# Substitutions in a minibinder against an Acidimicrobiales ferric uptake regulator

The target is a Fur family transcriptional regulator (ferric uptake regulator) from Acidimicrobiales.

Target sequence: MTTVRRRHAGDLVDPAAVVARLREEGHTVGRTRTAILEAVRAKQRAFTAEELVESLDGVHEATVYRTLALLEEIGVVRHIHLSHGPAIYERTAVSGELRHLVCETCGRHIAVPRRVFDAARRTLERDYDFVLDGSHFAIVGRCRTCVAAEGTSQEGS

Starting binder: SEKERKKEYNRRVSYIFYLILKELYRAKRETSNPKAKRIYEEALRVVNRAIDDYAEAARTMSLEELERYWRREYRKLMRALERYRRRARRQ

Here is the predicted structure of the unmutated complex.
Amino acid sequence: MTTVRRRHAGDLVDPAAVVARLREEGHTVGRTRTAILEAVRAKQRAFTAEELVESLDGVHEATVYRTLALLEEIGVVRHIHLSHGPAIYERTAVSGELRHLVCETCGRHIAVPRRVFDAARRTLERDYDFVLDGSHFAIVGRCRTCVAAEGTSQEGS
Amino acid sequence: SEKERKKEYNRRVSYIFYLILKELYRAKRETSNPKAKRIYEEALRVVNRAIDDYAEAARTMSLEELERYWRREYRKLMRALERYRRRARRQ
Repeated sequence: MTTVRRRHAGDLVDPAAVVARLREEGHTVGRTRTAILEAVRAKQRAFTAEELVESLDGVHEATVYRTLALLEEIGVVRHIHLSHGPAIYERTAVSGELRHLVCETCGRHIAVPRRVFDAARRTLERDYDFVLDGSHFAIVGRCRTCVAAEGTSQEGS
Repeated sequence: SEKERKKEYNRRVSYIFYLILKELYRAKRETSNPKAKRIYEEALRVVNRAIDDYAEAARTMSLEELERYWRREYRKLMRALERYRRRARRQ
């Protein structure tokens, strides 16, 4: 079984490659940034800057956010926009597999496989010449429970 | 507590820096003019210095002192960034 090769070789599977890219672009990568990179590498799901700060000794929050901005720019992490709550991040290798739904009424958050949207994605590409990338934003809607509650109070549907 | 309020203040300021960095990275990426790219790189260096200065101030100042410091430094930073943005657009 190949632990390393099961994970994709992109972004943070090899932190040394990320460090090399950062240095080629003129960024200093010392002990603090290396620690942040390793903490991000360990994330299997969405995380916040606060969670990183809490897991790291002596690292100022400004440095964590600065590093996240840089990792986002080079494509190592993605910022997930939610209607409510703190900024959420995912490693790019993980985020490509899921999409996020949010109920605008009750705030229920649902993560679904990307393939749920395959037919829509193909239609957009074929008929509208548009390549859908939903990995940065939650898809806003209303859960069935909230719709049912509105239906009982609405007139003229 | 004072310590918790200062921690929350630092989080808010750090997020402001994050947004500024994202906008500068975006501006640098979107221009094809090498002179404009170099101007945005200068702006990025200014912001990175301001982040380092803020982190040091936050380590040593009381919340009240830090709030006065940040109000002053934020105004200076935004004026400087506007000058860089104007220079880059003239390219």

All structures and binding changes described here are computational predictions rather than measurements.

## Round 1: glycine in place of Ser14, arginine in place of Tyr25

With glycine at 14 and arginine at 25, both in its first helix, the binder scores far below the starting design, which remains the template (the best design so far). No reliable pose emerges. In the template, Ser14 rests against the target's Glu61, Ala62 and Tyr65 and hydrogen-bonds to the Ala62 backbone, while Tyr25 covers the target's Ala69, Leu70 and Glu73. This round cannot separate the substitutions' effects.

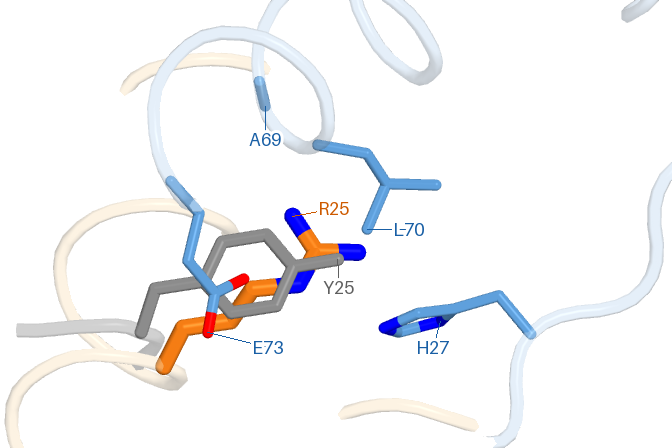
Arginine in place of binder Tyr25 near target Ala69, Leu70 and Glu73, with the old side chain gray, the new one orange and target residues blue. In every panel, a dashed line is a polar contact in that particular model; the description keeps to bonds found in a majority of the models.

## Round 2: asparagine in place of Tyr25, phenylalanine in place of Tyr54

Asparagine at 25 with phenylalanine at 54 is predicted to weaken binding greatly, and the binder's placement becomes uncertain. Small, polar asparagine would cover little of the target surface around Ala69 and Leu70. Phenylalanine, in the second helix, keeps the ring that meets the target's His60. Losing Tyr25 is the likelier cause, though neither substitution is tested alone.

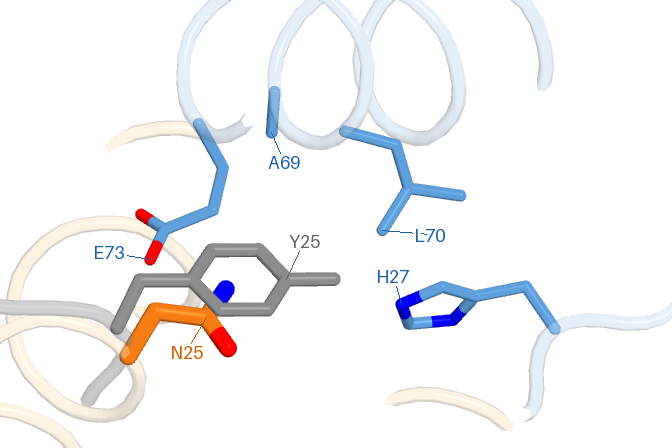
Asparagine in place of binder Tyr25, with target Ala69, Leu70 and Glu73.

## Round 3: tryptophan in place of Asp52

Tryptophan at 52, in the second helix, is expected to make a much weaker binder. The template's Asp52 forms a salt bridge with the target's Arg66, while the variant has no dependable pose. Removing that negative charge, adding a bulky ring, or both may be responsible.

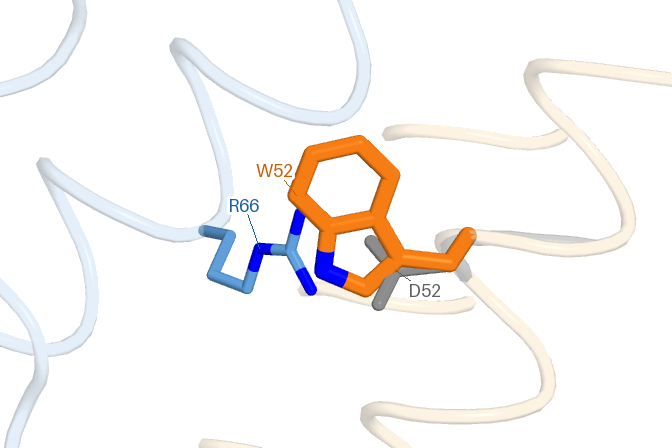
Tryptophan in place of binder Asp52 beside target Arg66, with the variant overlaid on the template's pose.

## Round 4: lysine in place of Tyr18

The variant with lysine at 18 scores far below the template and cannot be placed with confidence. In the first helix, Tyr18 lies against the target's Tyr65, Ala69 and Tyr89 and hydrogen-bonds to its Glu72. Lysine could in principle pair with that glutamate, but a flexible, charged chain is probably a poor fit among these largely nonpolar side chains.

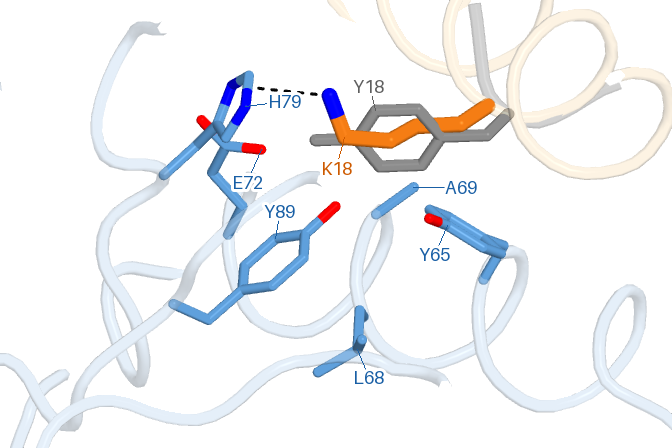
Lysine in place of binder Tyr18, with target Tyr65, Ala69, Glu72 and Tyr89.

## Round 5: aspartate in place of Lys22

Aspartate at 22 sharply weakens predicted binding, leaving no trustworthy pose. The binder's Lys22, a helical turn beyond Tyr18, lies along the target's Glu72 and forms a salt bridge with it. Reversing the charge presumably turns that attraction into repulsion.

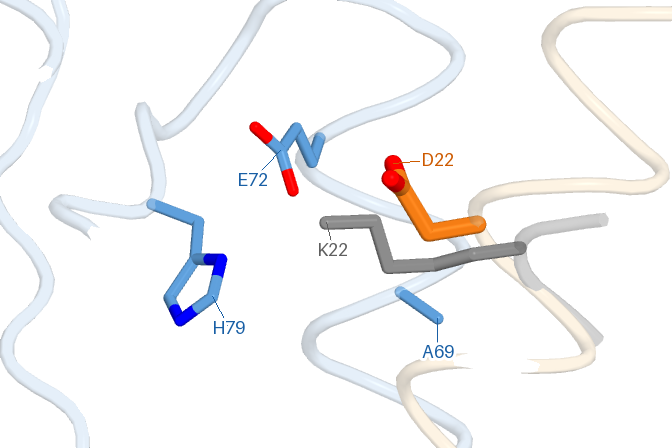
Aspartate in place of binder Lys22, with target Ala69, Glu72 and His79.

## Round 6: leucine in place of Tyr18, arginine in place of Tyr25

Leucine at 18 combined with arginine at 25 scores far below the template, again without a settled pose. The pair removes the binder rings on either side of the target's Ala69. Leucine is nonpolar but lacks a flat aromatic face. Its own effect is unknown, because the arginine also appears in the much weaker prediction of round 1.

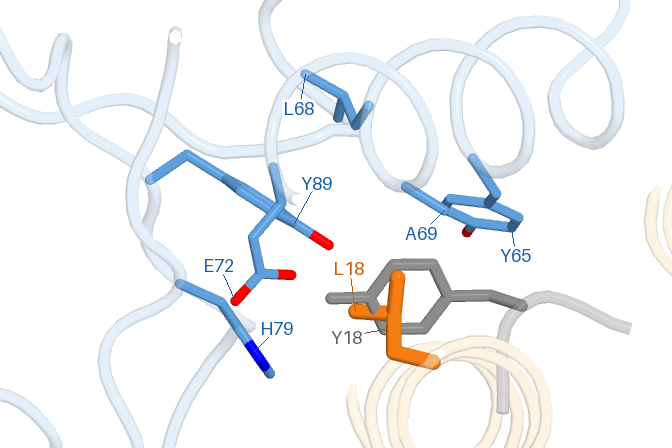
Leucine in place of binder Tyr18, with target Tyr65, Ala69, Glu72 and Tyr89.

## Round 7: glycine in place of Ser14

Glycine at 14, on its own, is predicted to strengthen binding, and this design becomes the template. The serine's hydrogen bond to the target's Ala62 backbone disappears, and glycine only grazes Ala62 and Tyr65. Meanwhile, the binder's Asn10 gains contact with the target's Glu61. Removing the side chain may let the helix settle more comfortably against the target. The result also points to arginine at 25, alone or in combination, as the trouble in round 1.

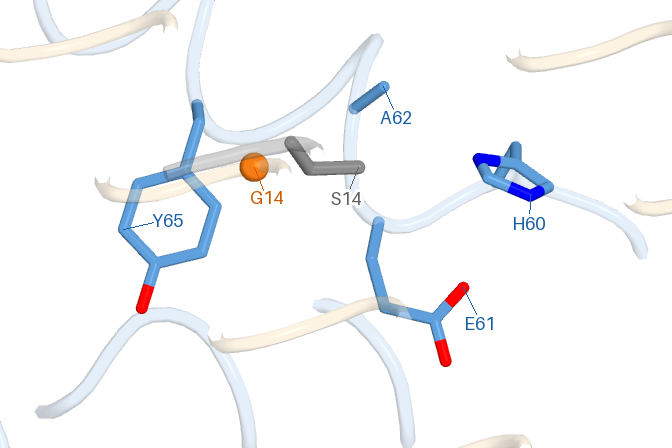
Glycine in place of binder Ser14, with target Glu61, Ala62 and Tyr65.

## Round 8: threonine in place of Asn10, tyrosine in place of Lys22

A much weaker binder is expected with threonine at 10 and tyrosine at 22, and the pose is unresolved. In the template, Asn10 touches the target's His60 and Glu61, while Lys22 pairs with its Glu72. Tyrosine cannot form that salt bridge, which fits round 5, but the branched threonine may also contribute.

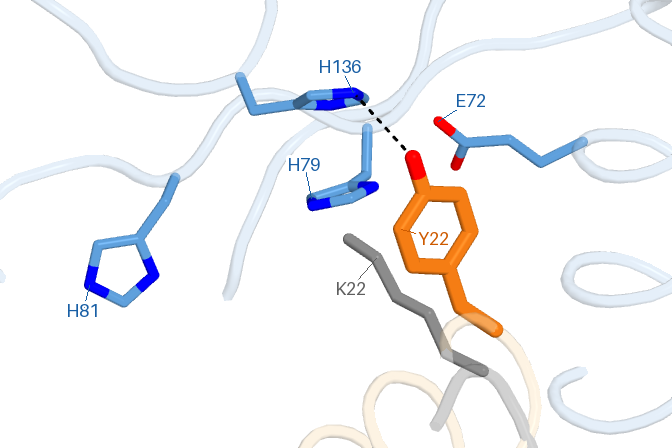
Tyrosine in place of binder Lys22, with target Glu72, His79, His81 and His136.

## Round 9: asparagine in place of Leu21, serine in place of Asn48

Putting asparagine at 21 and serine at 48 gives a design that scores far below the template and has no convincing placement. Both binder positions meet the target's Arg66: Leu21 presses against it and Ala69 from the first helix, and Asn48 hydrogen-bonds to it from the second. A polar replacement for leucine and a shorter one for asparagine could each undermine this arrangement.

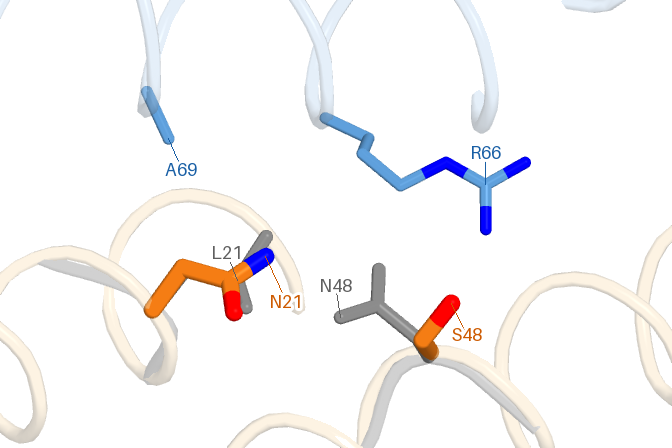
Asparagine in place of binder Leu21 and serine in place of Asn48 near target Arg66 and Ala69, overlaid on the template's pose.

## Round 10: phenylalanine in place of Tyr18

Phenylalanine at 18 scores above the template and is carried forward alongside Gly14. By now, Tyr18 touches the target's Leu68 and His79 as well as Tyr65, Ala69 and Tyr89. Phenylalanine keeps all this packing and gives up the hydrogen bond to the target's Glu72. Together with the lysine and leucine variants, this suggests that the ring is what matters. The hydroxyl's bond may not repay the cost of shedding water.

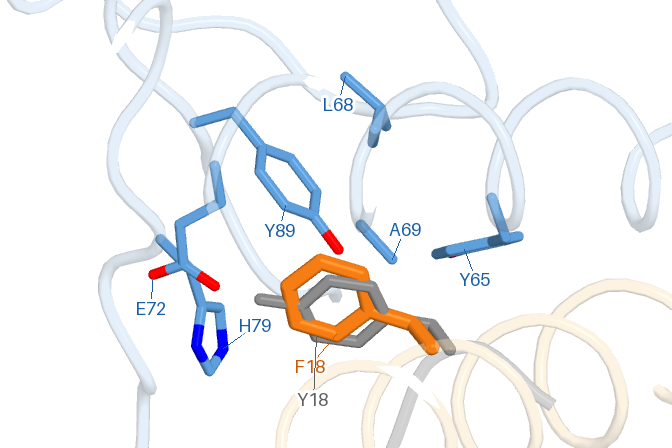
Phenylalanine in place of binder Tyr18, with target Tyr65, Leu68, Ala69, Glu72, His79 and Tyr89.

## Round 11: valine in place of Ala55, serine in place of Ala58

Valine at 55 and serine at 58, both in the second helix, together strengthen predicted binding and enter the template. Ala55 only brushes the target's His60, whereas the larger valine rests against it. At 58, a hydrogen bond to His60 replaces alanine's packing. The binder's Asn10 also gains hydrogen bonds to the target's His60 and Glu61, and its Arg11 reaches Glu61, although its Ile51 loses contact with the target's Ala62. A closer fit around the His60 loop plausibly explains the gain, which belongs to the pair.

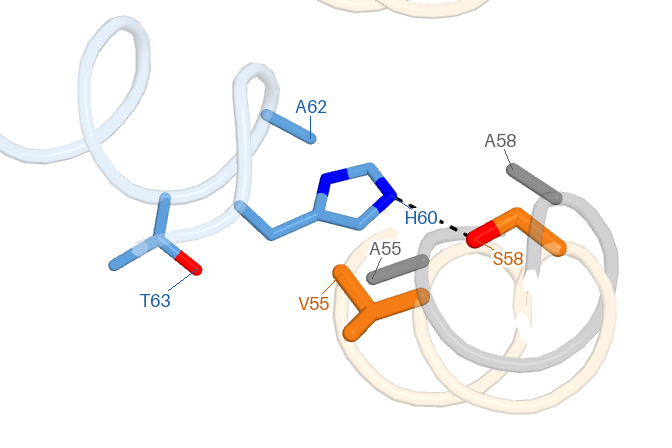
Valine in place of binder Ala55 and serine in place of Ala58, with target His60, Ala62 and Thr63.

## Round 12: glutamine in place of Arg11, leucine in place of Asp52

Glutamine at 11 with leucine at 52 is predicted to weaken binding considerably. Glutamine retains contact with the target's Glu50 and Glu61 and adds a hydrogen bond to its Tyr65, but the arginine's salt bridge to Glu50 is gone. Leucine scarcely reaches the target's Arg66, losing the aspartate's salt bridge, and the binder's Asn48 loses its backbone hydrogen bond there. A new salt bridge between binder Lys7 and target Glu54 apparently does not compensate. Either substitution could be responsible.

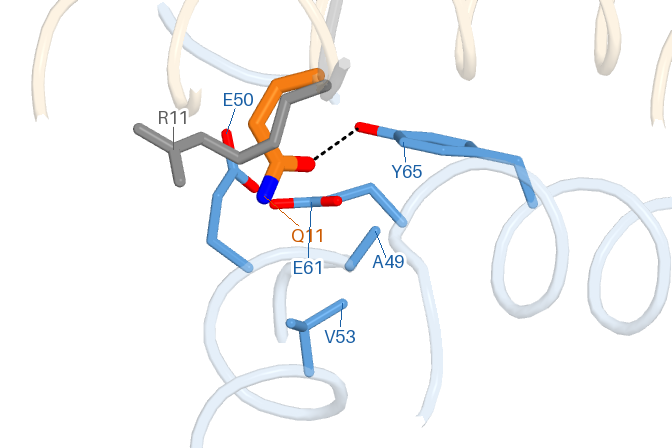
Glutamine in place of binder Arg11, with target Glu50, Glu61 and Tyr65.

## Round 13: valine in place of Ile51

Valine at 51 scores about level with the template, so isoleucine stays. Both residues lie against the target's Arg66, and valine also touches its Ala62. This second-helix position seems to accept either branched, nonpolar side chain.

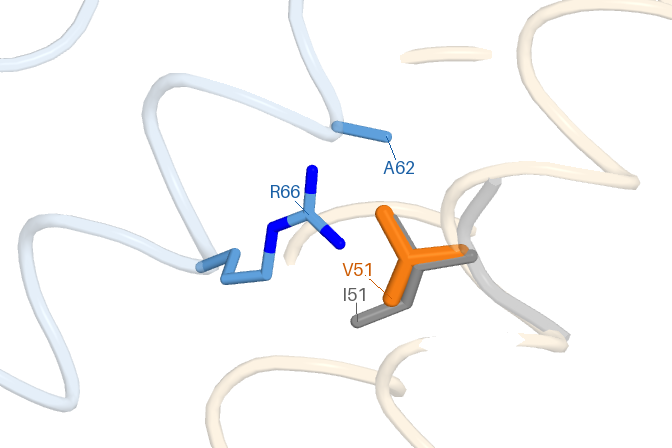
Valine in place of binder Ile51, with target Ala62 and Arg66.

## Round 14: aspartate in place of Asn48

Aspartate at 48 leaves predicted binding essentially unchanged and is not adopted. It keeps the backbone hydrogen bond to the target's Arg66 and turns the side-chain bond into a salt bridge. Elsewhere, the binder's Arg29 loses its packing against the target's Glu73. Since the binder's Asp52 already pairs with Arg66, further negative charge may add little.

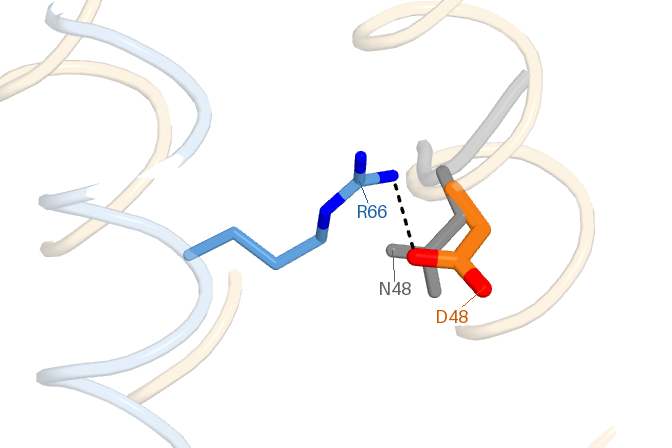
Aspartate in place of binder Asn48, with target Arg66.

## Round 15: glutamate in place of Ile51

With glutamate at 51, the design is expected to be a far weaker binder, and the template stands. Glutamate keeps the contact with the target's Arg66, adds a salt bridge to it and touches its Ala62. However, binder Asn10 and Lys22 lose hydrogen bonds to target Glu61 and His79 respectively, and binder Arg29 loses packing against target Glu73. Given that valine is tolerated, the likely problem is a charge in a nonpolar spot close to the binder's own Asp52.

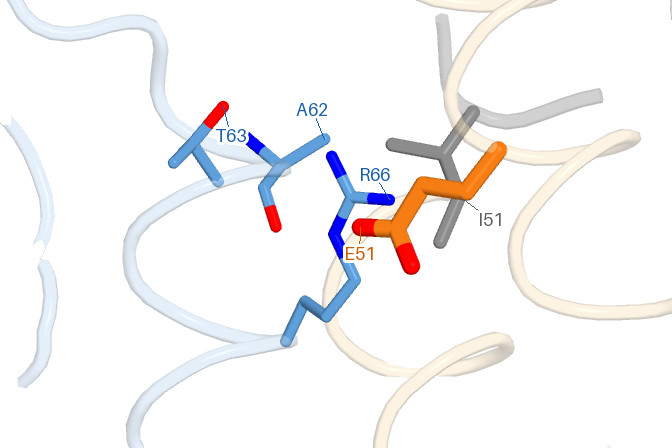
Glutamate in place of binder Ile51, with target Ala62, Thr63 and Arg66.

## The final design

The best design is the template from round 11, carrying Gly14, Phe18, Val55 and Ser58. It scores far above the starting binder, and its interface is predicted with confidence.

Final binder: SEKERKKEYNRRVGYIFFLILKELYRAKRETSNPKAKRIYEEALRVVNRAIDDYVEASRTMSLEELERYWRREYRKLMRALERYRRRARRQ

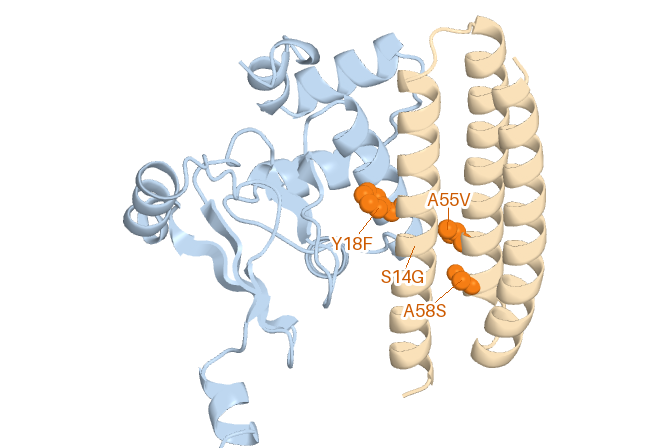
The final complex, with the target pale blue, the binder pale orange and side chains that differ from the start as orange spheres.

## What this target wants from a binder

The predictions favor nonpolar cover for the target helix around Tyr65 and Ala69. The binder supplies it with phenylalanine at 18, Tyr15, Leu21 and Tyr25, and glycine is preferred to serine at 14. Position 15 is untested, and the evidence for 21 and 25 comes only from paired substitutions.

Around this core, the favored design matches the target's charges: binder Lys22 with Glu72, Asp52 with Arg66, Arg11 with Glu50, and the untested Arg29 with Glu73. Beside the target's Arg66, position 48 takes asparagine or aspartate, and 51 takes isoleucine or valine. The target's His60 is best served by Val55 and Ser58 together, alongside the binder's Asn10 and Tyr54.

The predictions argue against lysine at 18, glutamate at 51, and replacing Tyr25, Lys22 or Asp52 with residues of different character. An added salt bridge is no guarantee of stronger predicted binding, and a hydrogen bond can be worth giving up, as at 14 and 18.